# Fitting a minibinder to Cmr5

The surface this binder covers is built from helices and adjoining loops of Cmr5, a protein associated with the CRISPR type III-B/RAMP module, here from Arachnia propionica. The binder is a helical miniprotein of 75 residues.

Target sequence: MIETLSQQRITLAHDLVSSRLNRAEATVYGRLCHRFPMMVMQGGLLAAVLFISSKSTGSDERAKAHRAILADVARILKLDESGVVSALTRQQDALKLMAWTHEVLHTWAMMRRFAVSILKVESGGDDDGEGA

Starting binder: MDRAIRELAEKYRKIFRVMGNGGSAEKFLRYLEEFLRLIRRLLRNPDLSPEDREILRRFWRYFSEEYRDYAARSQ

Predicted complex (target, then binder):
Amino acid sequence: MIETLSQQRITLAHDLVSSRLNRAEATVYGRLCHRFPMMVMQGGLLAAVLFISSKSTGSDERAKAHRAILADVARILKLDESGVVSALTRQQDALKLMAWTHEVLHTWAMMRRFAVSILKVESGGDDDGEGA
Amino acid sequence: MDRAIRELAEKYRKIFRVMGNGGSAEKFLRYLEEFLRLIRRLLRNPDLSPEDREILRRFWRYFSEEYRDYAARSQ
């Protein structure tokens, strides 16, 4: 049985979020799952990824969560994890960037649901403040 | 052509902004209409690559369905 594209997105989103269950960074990662798609909608995919990358160095839980977001983008777009920023920076075809943005946003809509159901991290309006 | 495609990408991001703010149904439908009209204009261009044409067709199908579903609920 061949999965539809929607089913493939749901399966991928589930696998990505569940792989962070019981990790030290799980709560920060779950908060980022709610914030990242908003960042993409506000400033575009490249700007959002650059911001996440700027906070992804180090050994603390926060840096690990930001690296997990980058790894998820790489998985969704079928890019090498180490090359996701470079690939986005080099992509000059605006329509292809729009298609990539579409895949990210639609997969992340499911990831937000799994962040609630699997990681038990709510969207939390007031707690979303700084830090992104 | 490149300018029209960049305008399309900008309108795409604005659609999600309007949805996230809980804005008026009329404003959301108006943005979808503009987005769909631009896609249709681009699809009439014979110089589109097959890859770009397929991307635009997928977006047309998806957002036409969204428009019809949302317009039906608004009436």

Nothing here is measured in a lab: every structure and outcome comes from computation. Each trial mutates the baseline, meaning the best design so far, and is compared with it.

## Trial 1: E to D at position 51

Problem: Is there a binding penalty for E to D at position 51?

Solution: None is predicted, and no bonus either. From the binder's third helix, E51 forms a salt bridge with target K96. Aspartate is one carbon shorter but keeps the charge and the bridge, so either acid seems to serve. The baseline keeps E51.

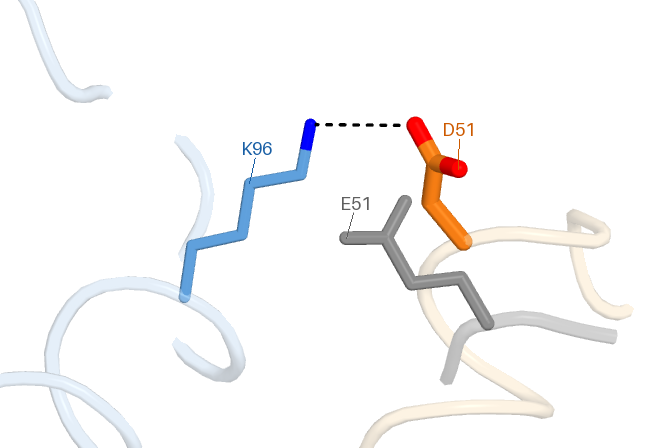
E to D at position 51 beside target K96, with the old side chain gray, the new one orange and target residues blue. Dashes in these pictures mark polar contacts in a single prediction; some don't hold up in repeat predictions, and the text doesn't count them.

## Trial 2: R to Y at position 13

Problem: Does R to Y at position 13 weaken the interaction?

Solution: No, the predicted interaction is essentially unaffected. R13, in the binder's first helix, only grazes target V40, M41 and G44. Tyrosine rests against G44, but binder I5 leaves target A94, and binder Y12 and Y62 lose their hydrogen bonds to target H102 and H106. Gain and losses may cancel. R13 stays.

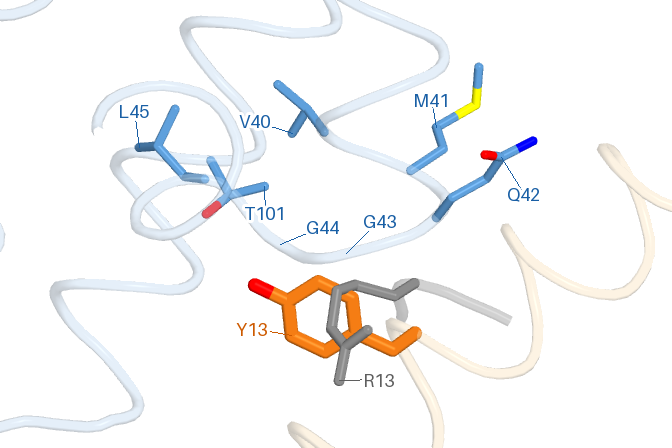
R to Y at position 13, near target V40, M41, G44 and T101.

## Trial 3: F to E at position 16

Problem: Does F to E at position 16 improve binding?

Solution: Yes, in the prediction. F16, in the first helix, lies against target M41 and L105. Glutamate keeps only the L105 contact, while binder F35 now reaches target M98. The contacts do not clearly explain the gain, though a polar tip may suit this spot near the target's histidines. E16 joins the baseline.

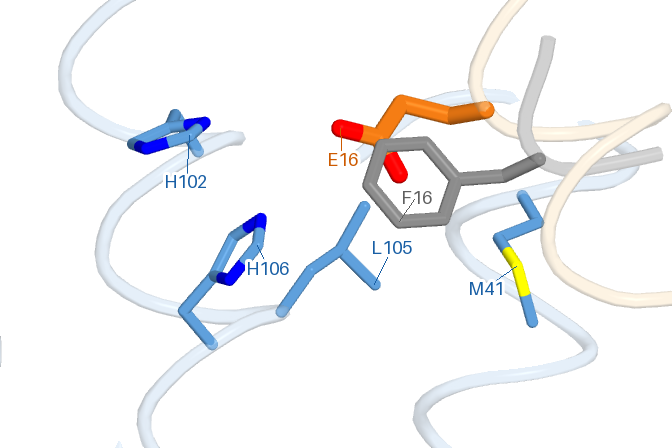
F to E at position 16, with target M41, H102, L105 and H106.

## Trial 4: R to F at position 13

Problem: Does R to F at position 13 carry a binding penalty?

Solution: The model shows neither penalty nor bonus. In this baseline, R13 hydrogen-bonds to the backbone of target Q42. Phenylalanine trades that bond for packing against target G44 and T101, and binder E51 settles against target K96. The exchange looks about even, and R13 remains.

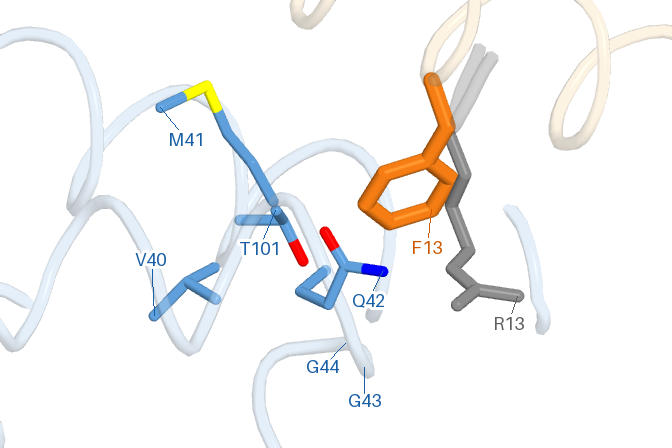
R to F at position 13, with target Q42, G44 and T101.

## Trial 5: I to W at position 55

Problem: Does I to W at position 55 weaken the interaction?

Solution: Yes, the predicted interaction is far weaker. I55, in the third helix, nestles against target L95, K96 and A99. With tryptophan, the binder can no longer be placed reliably, so the new contacts are unknown. The double ring is probably too large for the space isoleucine fills. The baseline keeps I55.

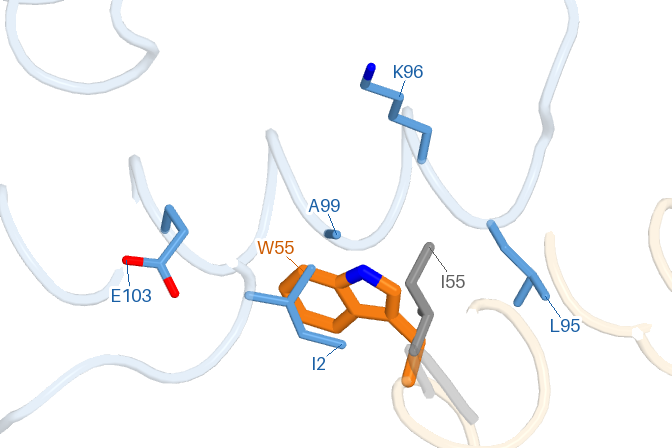
I to W at position 55, near target L95, K96 and A99.

## Trial 6: L to Q at position 8

Problem: Does L to Q at position 8 improve binding?

Solution: No, it makes predicted binding much worse. L8, in the first helix, leans on target M98, and the glutamine variant yields no trustworthy complex. A likely reason is that a polar amide makes a poor partner for methionine's greasy side chain. L8 stays.

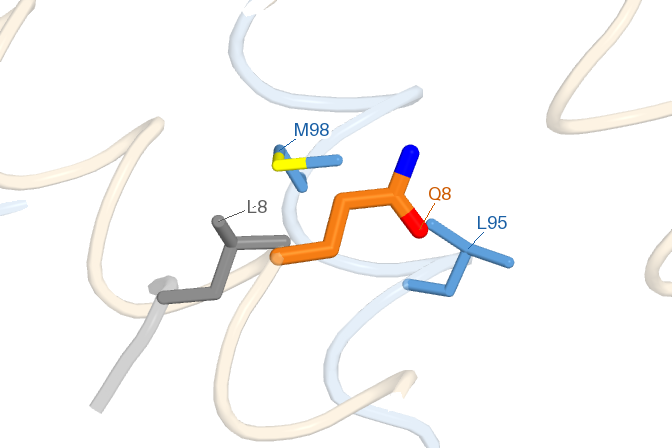
L to Q at position 8, with target L95 and M98.

## Trial 7: I to M at position 5, D to S at 52, F to L at 63

Problem: Is there a binding penalty for combining I to M at position 5, D to S at 52 and F to L at 63?

Solution: Yes, a large one is predicted. In the baseline, binder I5 and D52 both touch target L95, D52 sits near the similarly charged target D93, and binder F63 skims target H102. After the mutations, the binder's placement is uncertain. Disturbed packing around L95 is plausible, but no single mutation can be blamed. None is kept.

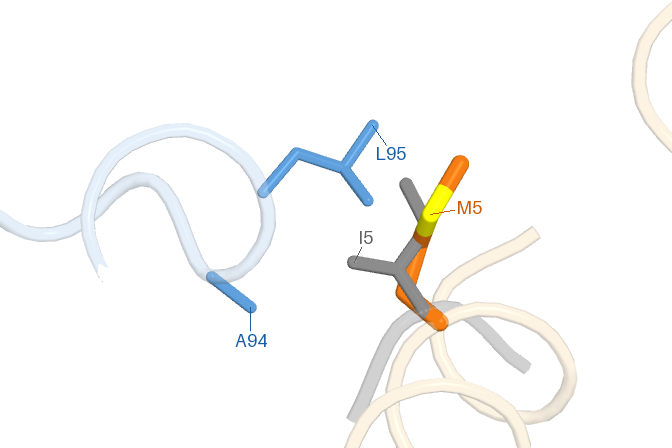
I to M at position 5, with target A94 and L95.

## Trial 8: L to F at position 8, R to Q at 13, F to Y at 59

Problem: Do L to F at position 8, R to Q at 13 and F to Y at 59 together weaken the interaction?

Solution: Yes, the modelled interaction weakens sharply. Beforehand, binder L8 touches target M98, R13 bonds to the target's Q42 backbone, and F59, in the third helix, covers target M98, A99 and H102. No dependable arrangement emerges afterward. Enlarging two neighbors of M98 might crowd it, but the effects cannot be separated. The baseline stands.

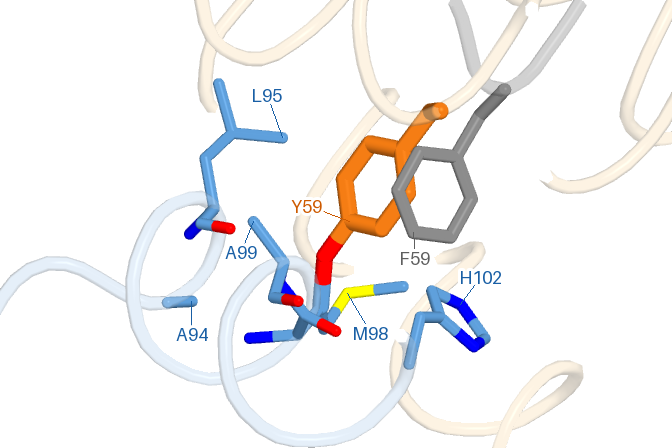
F to Y at position 59, near target M98, A99 and H102.

## Trial 9: A to V at position 9

Problem: Does A to V at position 9 improve binding?

Solution: Yes, binding is predicted to improve. A9, in the first helix, hardly reaches target A94 and M98. Valine extends far enough to pack against A94, probably filling a small gap with its nonpolar branches. V9 enters the baseline.

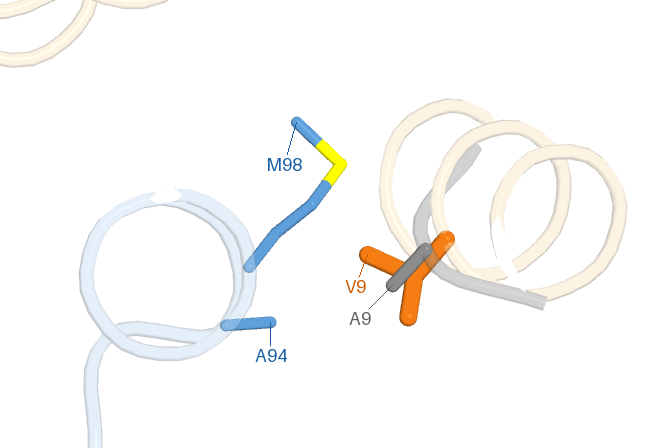
A to V at position 9, with target A94 and M98.

## Trial 10: Y to F at position 12

Problem: Does Y to F at position 12 bring a binding penalty?

Solution: Yes, the model predicts a penalty. Either ring lies across target M98, T101 and H102, but phenylalanine lacks the hydroxyl that bonds to the H102 backbone. Binder N21 gains a hydrogen bond to target Q42, apparently not enough to compensate in this setting. The baseline keeps Y12.

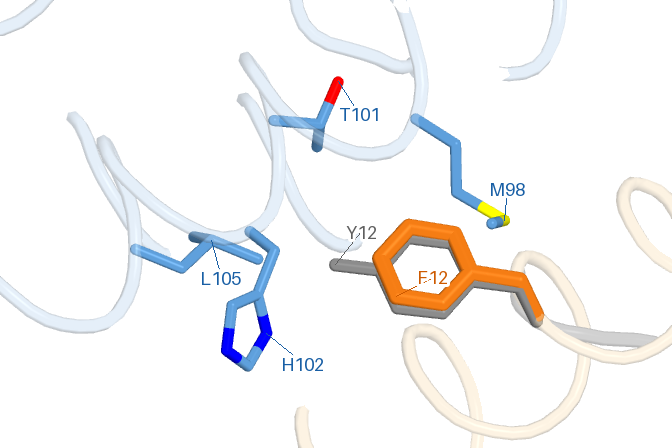
Y to F at position 12, with target M98, T101, H102 and L105.

## Trial 11: Y to F at position 12, R to F at 13, Y to F at 62

Problem: Do Y to F at position 12, R to F at 13 and Y to F at 62 together weaken the interaction?

Solution: No, the predicted interaction tightens. F12 again keeps its packing and loses the backbone bond. R13 has no lasting target contact in this baseline, whereas F13 rests on target G44 and T101. F62, in the third helix, touches target H102 and H106 as tyrosine does. Binder M19 gains contact with target H106, while V9 leaves target A94.

The position 12 mutation hurts alone, and the position 13 mutation is neutral on an earlier baseline, so context may matter. The position 62 mutation is not tested separately. Credit goes to the set, and all three are carried forward.

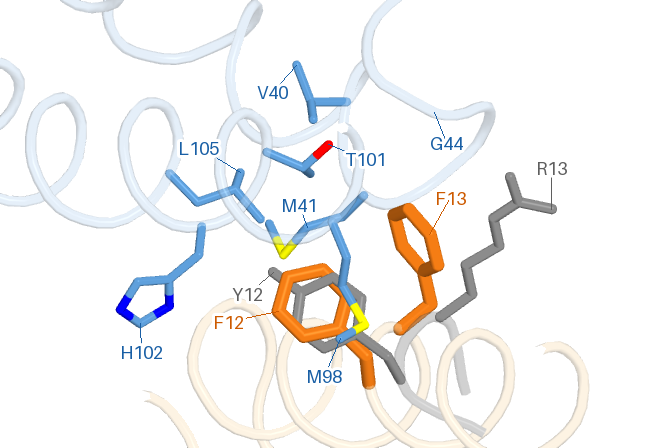
Y to F at position 12 and R to F at 13, with target G44, M98, T101 and H102.

## Trial 12: D to I at position 52

Problem: Does D to I at position 52 improve binding?

Solution: No, predicted binding is far worse, with no convincing placement of the binder. D52, in the third helix, touches target L95 and lies close to target D93. Isoleucine would remove that charge repulsion and add nonpolar surface, so the contacts do not explain the loss. D52 stays.

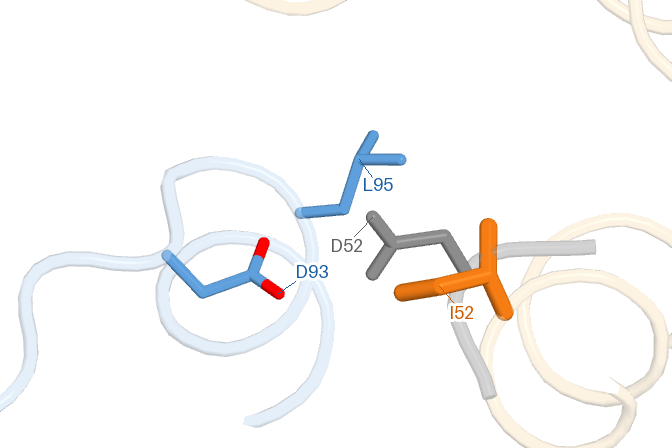
D to I at position 52, with target D93 and L95.

## Trial 13: V to P at position 9

Problem: Is there a binding penalty for V to P at position 9?

Solution: Yes, a heavy one is computed. V9 now touches target M98, and so does proline. The cause more likely lies in the backbone: proline lacks the amide hydrogen that a helix needs and may distort the binder's first helix. V9 is retained.

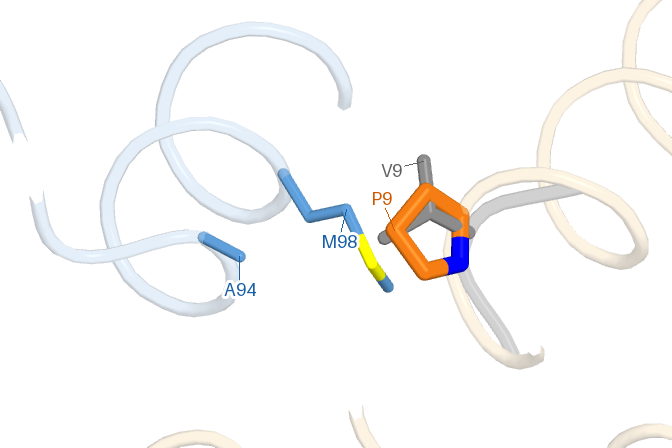
V to P at position 9, with target A94 and M98.

## Trial 14: E to L at position 16

Problem: Does E to L at position 16 weaken the interaction?

Solution: Yes, it weakens the predicted interaction. E16 now lies against target L105 and H106 and hydrogen-bonds to H106. Leucine keeps L105 but swaps H106 for M41. Binder V9, M19 and F63 gain contacts with target A94, M41 and H102, respectively, while binder L8 leaves target M98 and F13 leaves G44 and T101.

Both nonpolar residues seen here, phenylalanine and leucine, fare worse than glutamate, suggesting that a polar tip suits the site. The baseline keeps E16.

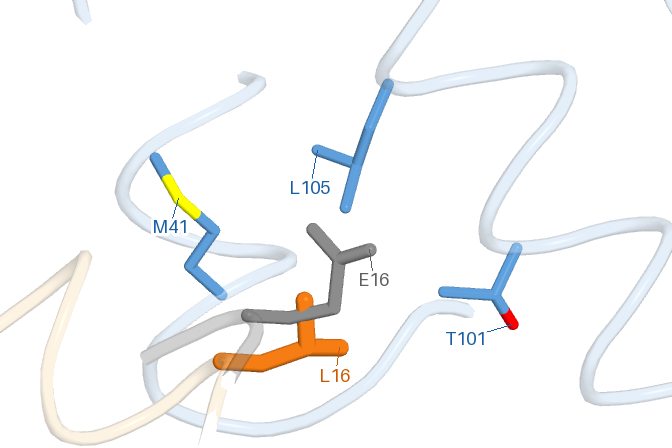
E to L at position 16, with the old binder laid onto the new pose beside target M41, T101 and L105.

## Trial 15: F to L at position 59

Problem: Does F to L at position 59 improve binding?

Solution: No, modelled binding becomes much worse. F59 spans target M98, A99 and H102, while leucine reaches only H102. Binder F63 gains contact with H102, and binder R17 loses target M41. Leucine's branched shape may fit poorly here, though the contacts alone do not establish the cause. F59 stays.

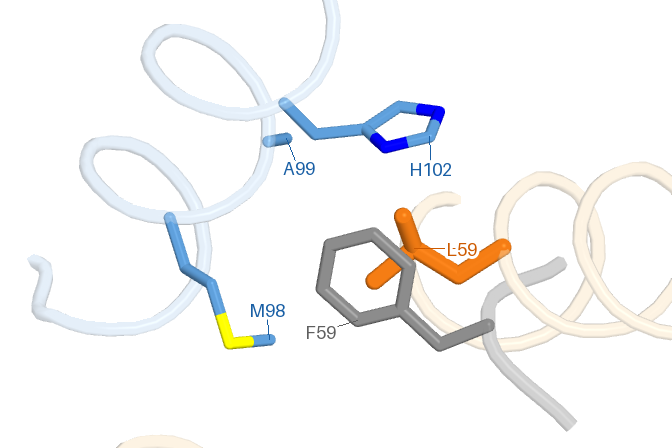
F to L at position 59, with target M98, A99 and H102.

## Trial 16: F to Y at position 63

Problem: Does F to Y at position 63 incur a binding penalty?

Solution: No, it earns a predicted bonus. F63, in the third helix, just brushes target H102. Tyrosine packs against that histidine and hydrogen-bonds to it, which probably outweighs binder V9 losing contact with target M98. Y63 becomes part of the baseline.

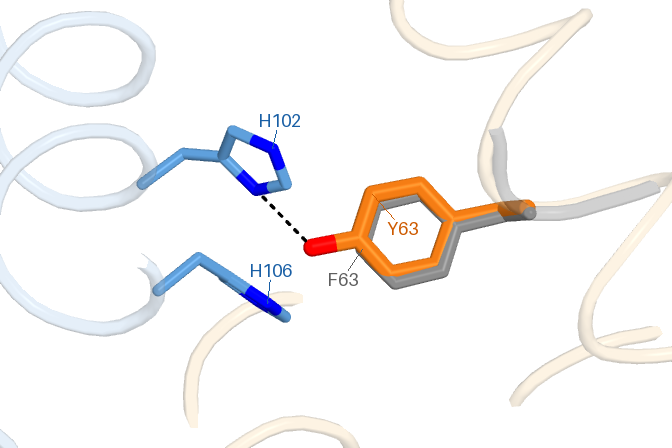
F to Y at position 63, with target H102 and H106.

## Trial 17: F to G at position 59

Problem: Does F to G at position 59 weaken the interaction?

Solution: No, the predicted interaction is about the same. Glycine gives up the ring's contacts with target M98, A99 and H102, while binder V9 regains M98. The contacts do not explain why this is tolerated when leucine is not. The baselines differ by Y63, but lost bulk alone cannot account for both results. F59 is kept.

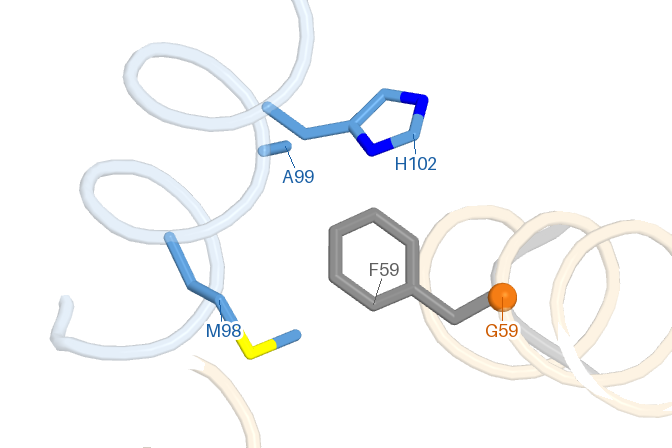
F to G at position 59, with target M98, A99 and H102.

## The resulting design

The best design is the one from trial 16, which carries V9, F12, F13, E16, F62 and Y63. It is predicted to bind far better than the starting binder, and its interface is modelled with confidence.

Final binder: MDRAIRELVEKFFKIERVMGNGGSAEKFLRYLEEFLRLIRRLLRNPDLSPEDREILRRFWRFYSEEYRDYAARSQ

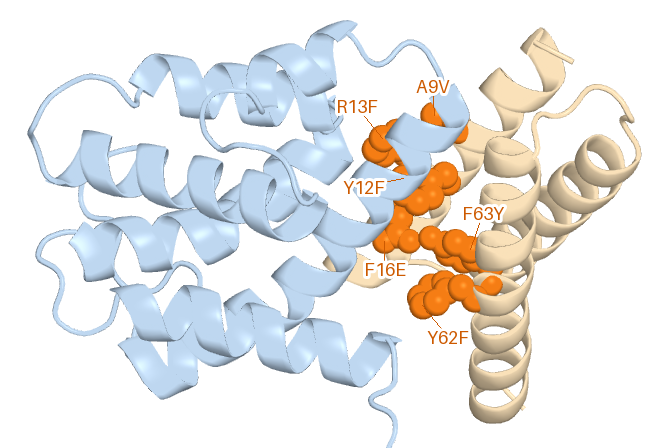
The whole final complex, with the target pale blue, the binder pale orange and side chains that differ from the start as orange spheres.

## What this target wants

The predictions favor two binder helices laid along the target's surface from A94 to H106. Around target L95 and M98, they favor moderately sized nonpolar side chains: binder I5, L8, I55 and L56, with valine nearby at position 9. Target K96 pairs with either acid at binder position 51, and aspartate is preferred to isoleucine at 52 despite the neighboring negative charge.

Around target T101, H102 and H106, the predictions favor aromatic rings, with phenylalanines at binder positions 12, 13 and 62 supported as a set. The target's histidines also welcome hydrogen-bonding partners, binder Y63 for H102 and E16 for H106. Binder F13 and R17 extend the interface to target M41. Position 59 is less clear, since it accepts phenylalanine or glycine.

The modelled outcomes argue against glutamine at binder position 8, proline at 9, leucine or phenylalanine at 16, tryptophan at 55 and leucine at 59, and against removing the tyrosine hydroxyl at 12 on its own.